# Nanobody substitutions at the C-terminal face of a DUF2116 protein

## Target and site

The target is a DUF2116 family Zn-ribbon domain-containing protein from Sphingobacterium, and the sequence used may be a single domain of it. The site comprises several strands, their adjoining loops and the C terminus. The binder is a 125-residue nanobody, with numbering sequential along each chain. All structures and outcomes here are computational predictions, not laboratory measurements.

Target sequence: MKIAERVCIECNSTLKGRSDKRFCDDGCRNNYNNRLNSNQTSYVRTVNAVLRKNRKILMESLTEGHKVKVDKTILIEAGFQFDFFTHQYKTTAGKVYIFVYEYGYLPLKDDQFLLVKKFE

Starting nanobody: QVQLQESGGGLVQAGGSLRLSCAASGHTRSIASVGWFRQAPGKEREFVGAISWRGGSTSYADSVKDRFTISRDNAKNTVYLEMNNLKPEDTAVYYCAAAPFESGLGPDADDDAYWGQGTQVTVSS

The predicted pose of the binder on its target:
């Protein structure tokens, strides 16, 4: 029975040497760090992909203008994900525009949206 | 705050041309876009067109798209409306409006836009 056996974080082989050693060799350390970095950036890439898709949906629904009124179903059918946006703008009258980068929308009555593009 | 003053209105014959100016003063760095609107007697105020304050984008109402041009002079903090081939139905008070940079929106979408006093344009037949 081994009470305080130290093992490599990557391969679980028994470690020798310094008490702060975490990997048996450079190969295991590199493999662990590569997997960790890949996992950490995967979520960021996923969120960025949703934001880019949402932006593209707004851009295509707006076409060439800077403002258009559309039915909410246009966004829903295109797969727009309402939980993902970059920022909001609230007017003094209490209207809240929701932006995905330079494109945005304002919910209106009767299940409509006012789509907008920032003037650049 | 931002103050806007229109000028250049007047009487012009049908088929003629006119250039309006919208001079901005005050905190002009806070402006994102400037737009032109017009209101004929007994009618609702209508969007004519808009231009970004620092970029190159423009937008025009369909009724004026081929006849009117919006431009700006950054050095003078002034936006222009060049109106060509004028028609009697273009008769109106013309207003400029500036939308704040916080939204980046056009003044036809941002309720917090600043407005000028207006200049009369009358097109005779």
């Amino acid at each position: 029975m081994k009470i305080a056996e130290r093992v490599c974080i990557e391969c679980n082989s028994t470690l020798k040497g310094r008490s702060d050693k975490r990997f048996c060799d450079d190969g295991c350390r590199n493999n662990y760090n590569n997997r960790l970095n890949s996992n950490q950036t995967s979520y960021v890439r996923t969120v960025n992909a949703v934001l880019r898709k949402n932006r593209k949906i707004l851009m295509e629904s707006l076409t060439e203008g800077h403002k258009v009124k559309v039915d909410k179903t246009i966004l829903i059918e295109a797969g727009f994900q309402f939980d993902f946006f970059t920022h909001q703008y609230k007017t003094t009258a209490g209207k809240v525009y929701i932006f995905v980068y330079e494109y945005g929308y304002l919910p209106l009555k009767d299940d409509q949206f006012l789509l907008v593009k920032k003037f650049e | 705050q931002v103050q806007l003053q229109e000028s250049g209105g007047g009487l012009v014959q049908a088929g003629g041309s006119l250039r309006l100016s919208c001079a901005a003063s005050g905190h002009t760095r806070s402006i994102a876009s400037v737009g032109w609107f017009r209101q004929a007697p007994g009618k609702e105020r209508e969007f004519v067109g808009a231009i970004s304050w620092r970029g190159g984008s423009t937008s025009y109402a369909d009724s004026v798209k081929d006849r009117f041009t919006i431009s700006r002079d950054n050095a003078k903090n002034t936006v222009y409306l060049e109106m060509n081939n004028l028609k009697p139905e273009d008769t109106a008070v013309y207003y400029c409006a500036a939308a704040p940079f916080e939204s980046g929106l056009g003044p036809d979408a941002d309720d917090d836009a600043y407005w000028g006093q207006g200049t009369q344009v009358t097109v005779s037949s």

In the starting model, binder Ser33 (CDR1) and Ala50, Ser52 and Ser59 (CDR2) surround target Phe119. Binder Gly56 and Gly104 form backbone hydrogen bonds with target Glu120 and Phe119, respectively. In CDR3, Leu105 rests against target Tyr89, Tyr97, Phe99 and Val116, while Asp108, Asp110, Asp111 and Asp112 engage nearby lysines and hydroxyl groups.

All substitutions are in the nanobody. Each mutant is compared with the parent, meaning the best design up to that point.

## CDR3 and the surroundings of Phe119

Glu102Pro/Gly104Asp/Asp108Ser is expected to be a weaker binder than the parent. Originally, Glu102 lies against target Tyr89, Gly104 pairs with the Phe119 backbone, and Asp108 forms a salt bridge with Lys67. The mutant has no reliable pose. Serine removes the bridging charge and the other substitutions restrict the backbone, but their effects cannot be separated.

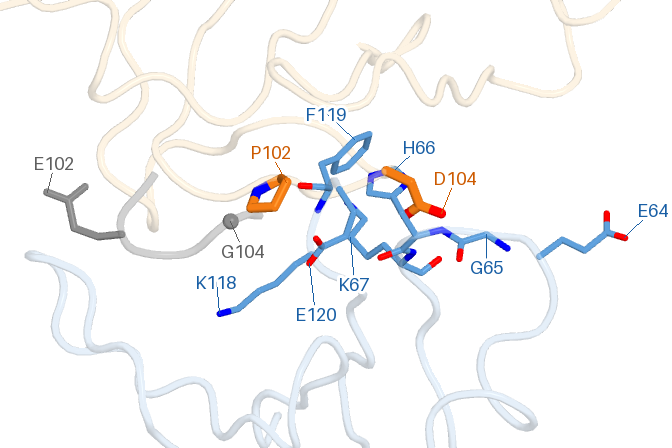
Gly104Asp and Glu102Pro are overlaid on the parent's pose near target His66, Lys67 and Phe119, with old side chains gray, new ones orange and target residues blue. Each close-up shows one of several predicted models, with close polar atoms joined by dashes; only those that persist from model to model count as bonds in the text.

Gly106Asp is also expected to bind more weakly. The glycine only grazes target Phe119, and with aspartate the complex cannot be modelled confidently. A carboxylate may be poorly accommodated beside that ring, or the loop may need glycine's flexibility.

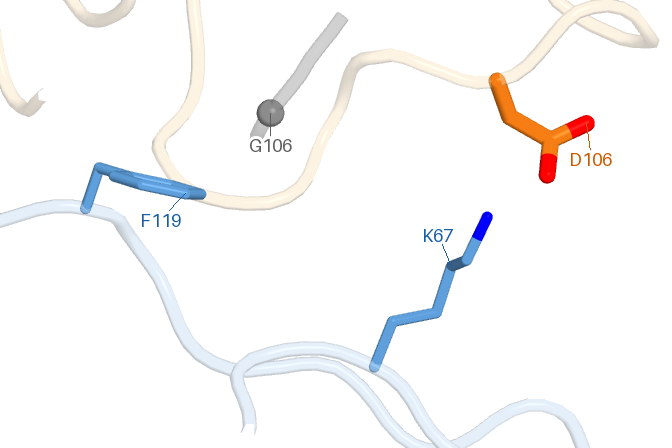
Gly106Asp is superimposed on the parent's pose beside target Lys67 and Phe119.

With Ser59Gly, predicted binding weakens. Ser59 sits against target His66 and Phe119, whereas the mutant's placement is uncertain. Removing even this small side chain probably leaves the rings less well supported.

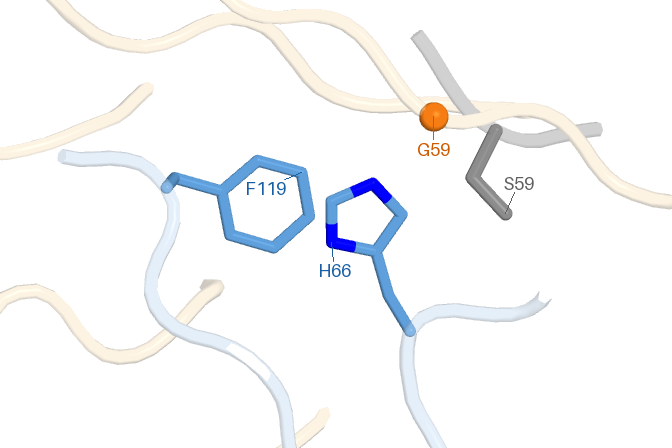
Ser59Gly is shown with target His66 and Phe119.

Gly104Gln gives a weaker predicted binder. The parent's backbone hydrogen bond to target Phe119 has no dependable counterpart, because the mutant's pose is unresolved. Together with the aspartate tried earlier, this suggests that the close approach of the backbones leaves little room for a side chain.

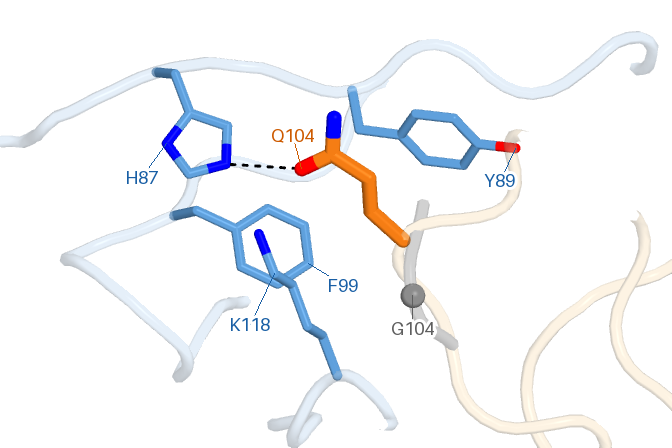
Gly104Gln is shown among target His87, Tyr89, Phe99 and Lys118.

Asp112Tyr is expected to be a much weaker binder. Asp112 touches target Thr91 and hydrogen-bonds to Tyr89 and to both the side chain and backbone of Thr92. No trustworthy pose emerges with tyrosine, whose bulky ring is unlikely to reproduce the bonding of a compact carboxylate.

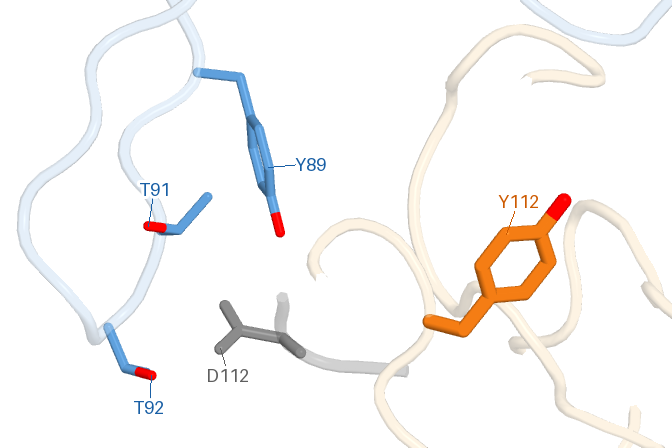
Asp112Tyr is placed on the parent's pose next to target Tyr89, Thr91 and Thr92.

For Ser52Leu/Leu105Lys/Gly106Ala, the prediction is again much weaker binding, with no settled pose. In the parent, Ser52 contacts target Phe119 and bonds to the Glu120 backbone, Leu105 occupies the hydrophobic patch, and Gly106 skims Phe119. Placing a lysine charge in that patch is a plausible cause, although crowding at the other positions could contribute.

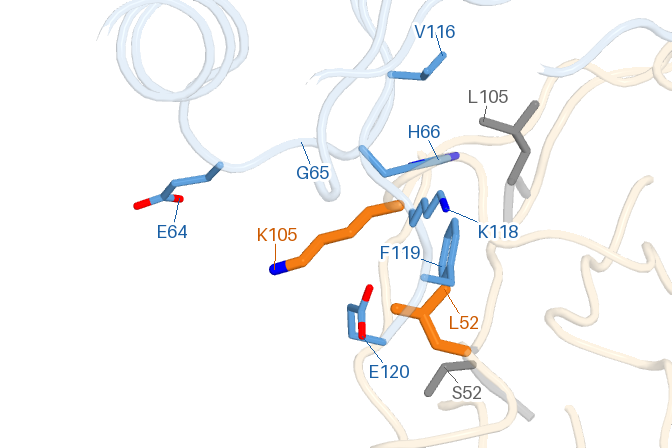
Leu105Lys and Ser52Leu are overlaid on the parent's pose near target Val116, Lys118, Phe119 and Glu120.

## CDR1, CDR2 and the target's C terminus

Gly55Phe is expected to weaken binding. Gly55 makes only marginal contact with target Glu120, and the mutant cannot be positioned with confidence. So little contact explains little, but the CDR2 turn may rely on backbone angles that favor glycine.

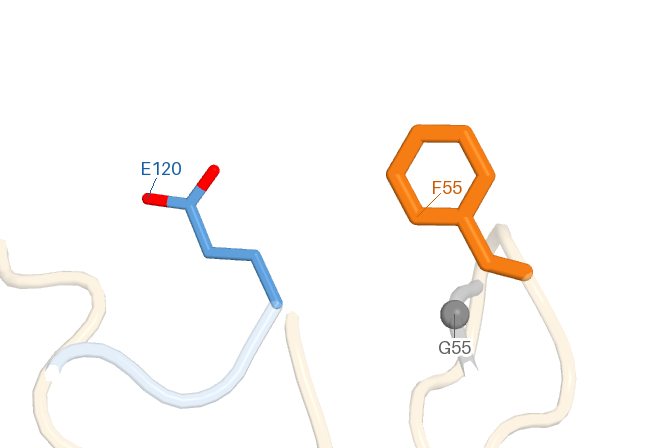
Gly55Phe is shown beside target Glu120.

Ser30Gly is expected to be a stronger binder and becomes the parent. Neither serine nor glycine at this CDR1 position touches the target consistently, so the contacts do not account for the gain. An indirect effect on loop shape is possible.

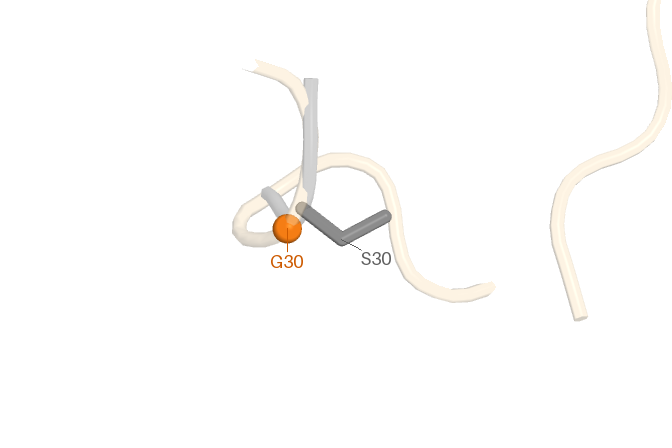
Ser30Gly is shown with no target residue close enough to draw.

Ser57Asp, made on that parent, yields a much stronger predicted binder and is carried forward. Serine merely brushes target His66, Phe119 and Glu120. Aspartate packs against them, hydrogen-bonds to His66 and forms a salt bridge with Lys117. It also bonds to the Glu120 backbone, including through its own backbone. These interactions appear to outweigh both the nearby negative charge of Glu120 and the loss of the hydrogen bond from binder Asp112 to target Tyr89.

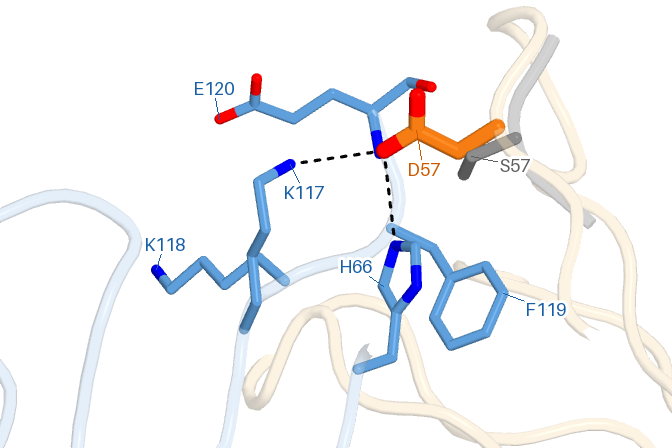
Ser57Asp is shown with target His66, Lys117, Phe119 and Glu120.

## CDR3 between Tyr89 and Phe119

Glu102Ser/Ser103Thr/Asp110Met is expected to bind far more weakly than the parent. All three original residues lie against target Tyr89, and Asp110 also hydrogen-bonds to it. The mutant lacks a credible pose. Reshaping the whole surface around this tyrosine while removing two negative charges may be responsible, but no single substitution can be blamed.

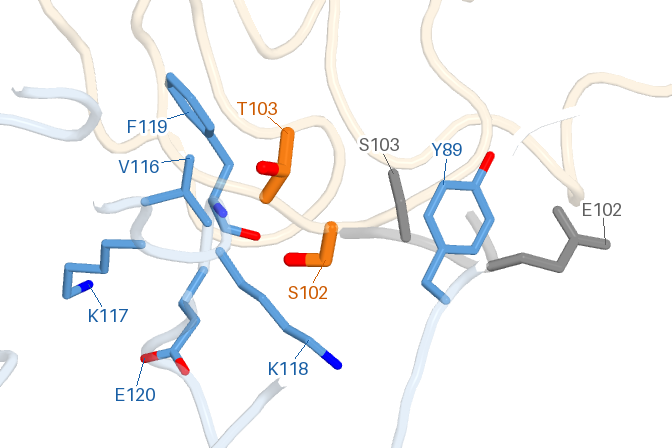
Ser103Thr and Glu102Ser are superimposed on the parent's pose, with target Tyr89 and Val116 through Glu120.

Gly106Thr produces a much weaker predicted binder. Threonine packs against target His66 and Phe119, where glycine has almost no contact, and binder Asp111 now touches target Ala93. However, binder Asp57 loses its hydrogen bond to His66 and its salt bridge to Lys117. As with aspartate here, a side chain seems to disturb a tight space, so additional contact need not help.

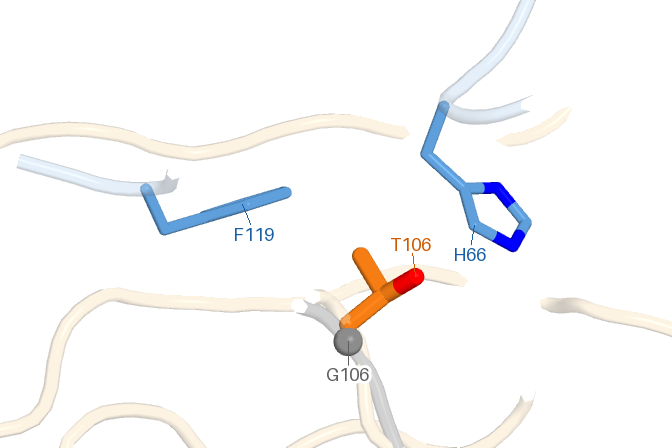
Gly106Thr is shown against target His66 and Phe119.

Ser52Gly/Ser103Ile/Ala113Asn is expected to bind about as well as the parent, which is retained. Ile103 extends the contact with target Tyr89 to Tyr97, Gly52 largely gives up Phe119, and position 113 still has no stable contact. Binder Leu105 gains target Lys118, and binder Asp111 packs against and hydrogen-bonds to Tyr97. Meanwhile, binder Asp57 loses its salt bridge, and Asp108 loses its packing and backbone bond with target Lys67. The gains and losses may cancel.

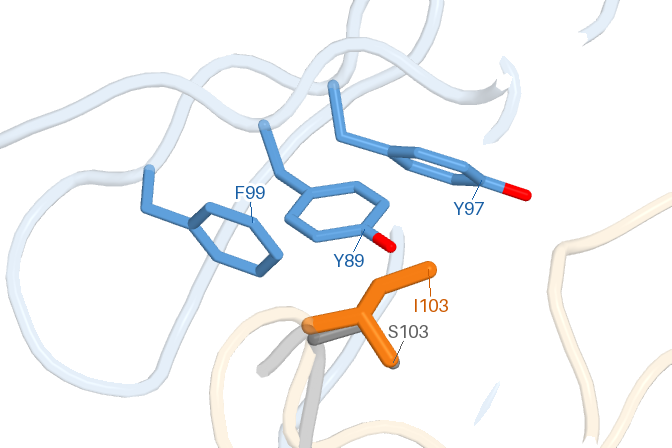
Ser103Ile is shown with target Tyr89, Tyr97 and Phe99.

## The flanks of Phe119, Glu120 and Lys67

Much weaker binding is predicted for Ile51Phe/Ser52Val/Asp108Ser, whose pose is indeterminate. In the parent, Ile51 scarcely reaches target Phe119, Ser52 rests on it, and Asp108 holds Lys67. Added bulk in CDR2 and loss of the salt bridge are both possible explanations.

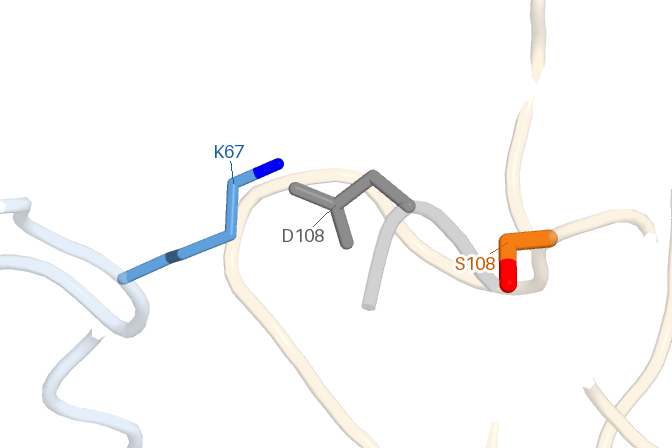
Asp108Ser is overlaid on the parent's pose beside target Lys67.

Gly55Ser is expected to be a far weaker binder. The glycine's slight contact with target Glu120 gives way to a complex with no reliable arrangement. Since both small serine and large phenylalanine are unfavorable, backbone geometry is a likelier reason than bulk alone.

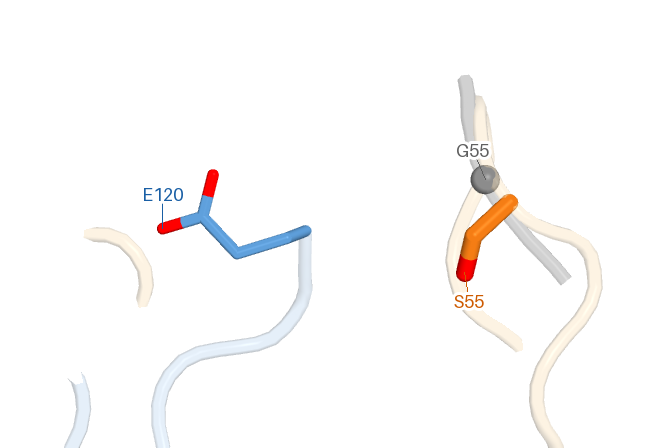
Gly55Ser is shown next to target Glu120.

Ser33Ala/Ala109Pro/Ala113Asn is expected to be a stronger binder and replaces the parent. Ala33 keeps the contact with target Phe119, offering it a nonpolar methyl group. Pro109 loses alanine's backbone hydrogen bond to Tyr97, and Asn113 makes no lasting contact.

Elsewhere, binder Leu105 gains target Lys118 and binder Asp111 bonds to Tyr97. Binder Asp110 exchanges its hydrogen bond to Tyr89 for a backbone bond to Lys95, while Asp108 keeps only its salt bridge to Lys67. Proline may stabilize this adjusted CDR3, but the contribution of each substitution is unresolved.

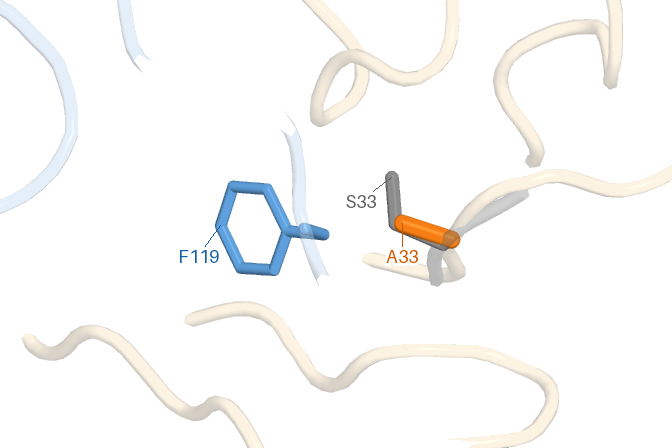
Ser33Ala is shown against target Phe119.

## The final complex

The best design carries Ser30Gly/Ser33Ala/Ser57Asp/Ala109Pro/Ala113Asn. It has a confidently modelled interface and is expected to be a much stronger binder than the starting nanobody.

Final sequence: QVQLQESGGGLVQAGGSLRLSCAASGHTRGIAAVGWFRQAPGKEREFVGAISWRGGDTSYADSVKDRFTISRDNAKNTVYLEMNNLKPEDTAVYYCAAAPFESGLGPDPDDDNYWGQGTQVTVSS

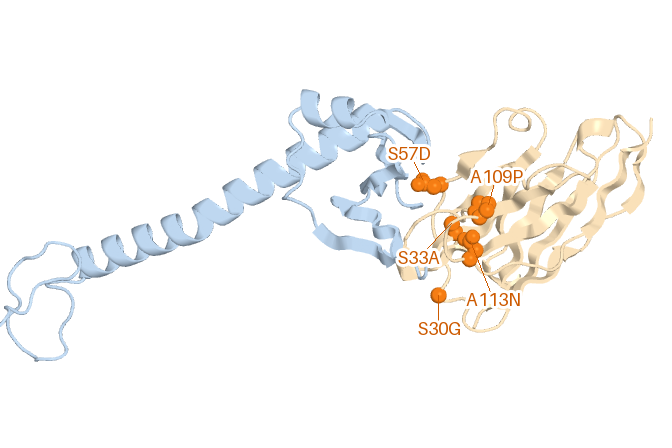
The final complex is shown with the target pale blue, the binder pale orange and side chains that differ from the start as orange spheres.

## What the target wants from a binder

The predictions favor small side chains around target Phe119: alanine at binder positions 33 and 50, and serine at 52 and 59. Binder Gly56 and Gly104 pair with the target's terminal backbone. Aspartate at 57, reaching target His66, Lys117 and Glu120, gives the largest predicted gain. Glycine at 30 helps without direct contact.

In CDR3, the favored design sets hydrophobic Leu105 against target Tyr97, Phe99 and Val116, with Glu102 and Ser103 on Tyr89. Binder Asp108 and Asp111 complement target Lys67 and Lys95, and Asp112 bonds to Thr92.

The predictions argue against adding side chains at binder Gly55, Gly104 or Gly106, removing that of Ser59, or putting a bulky ring at 112. Enlarging Ser52, charging position 105 and neutralizing Asp108 also appear unfavorable, although each is tested only in combination.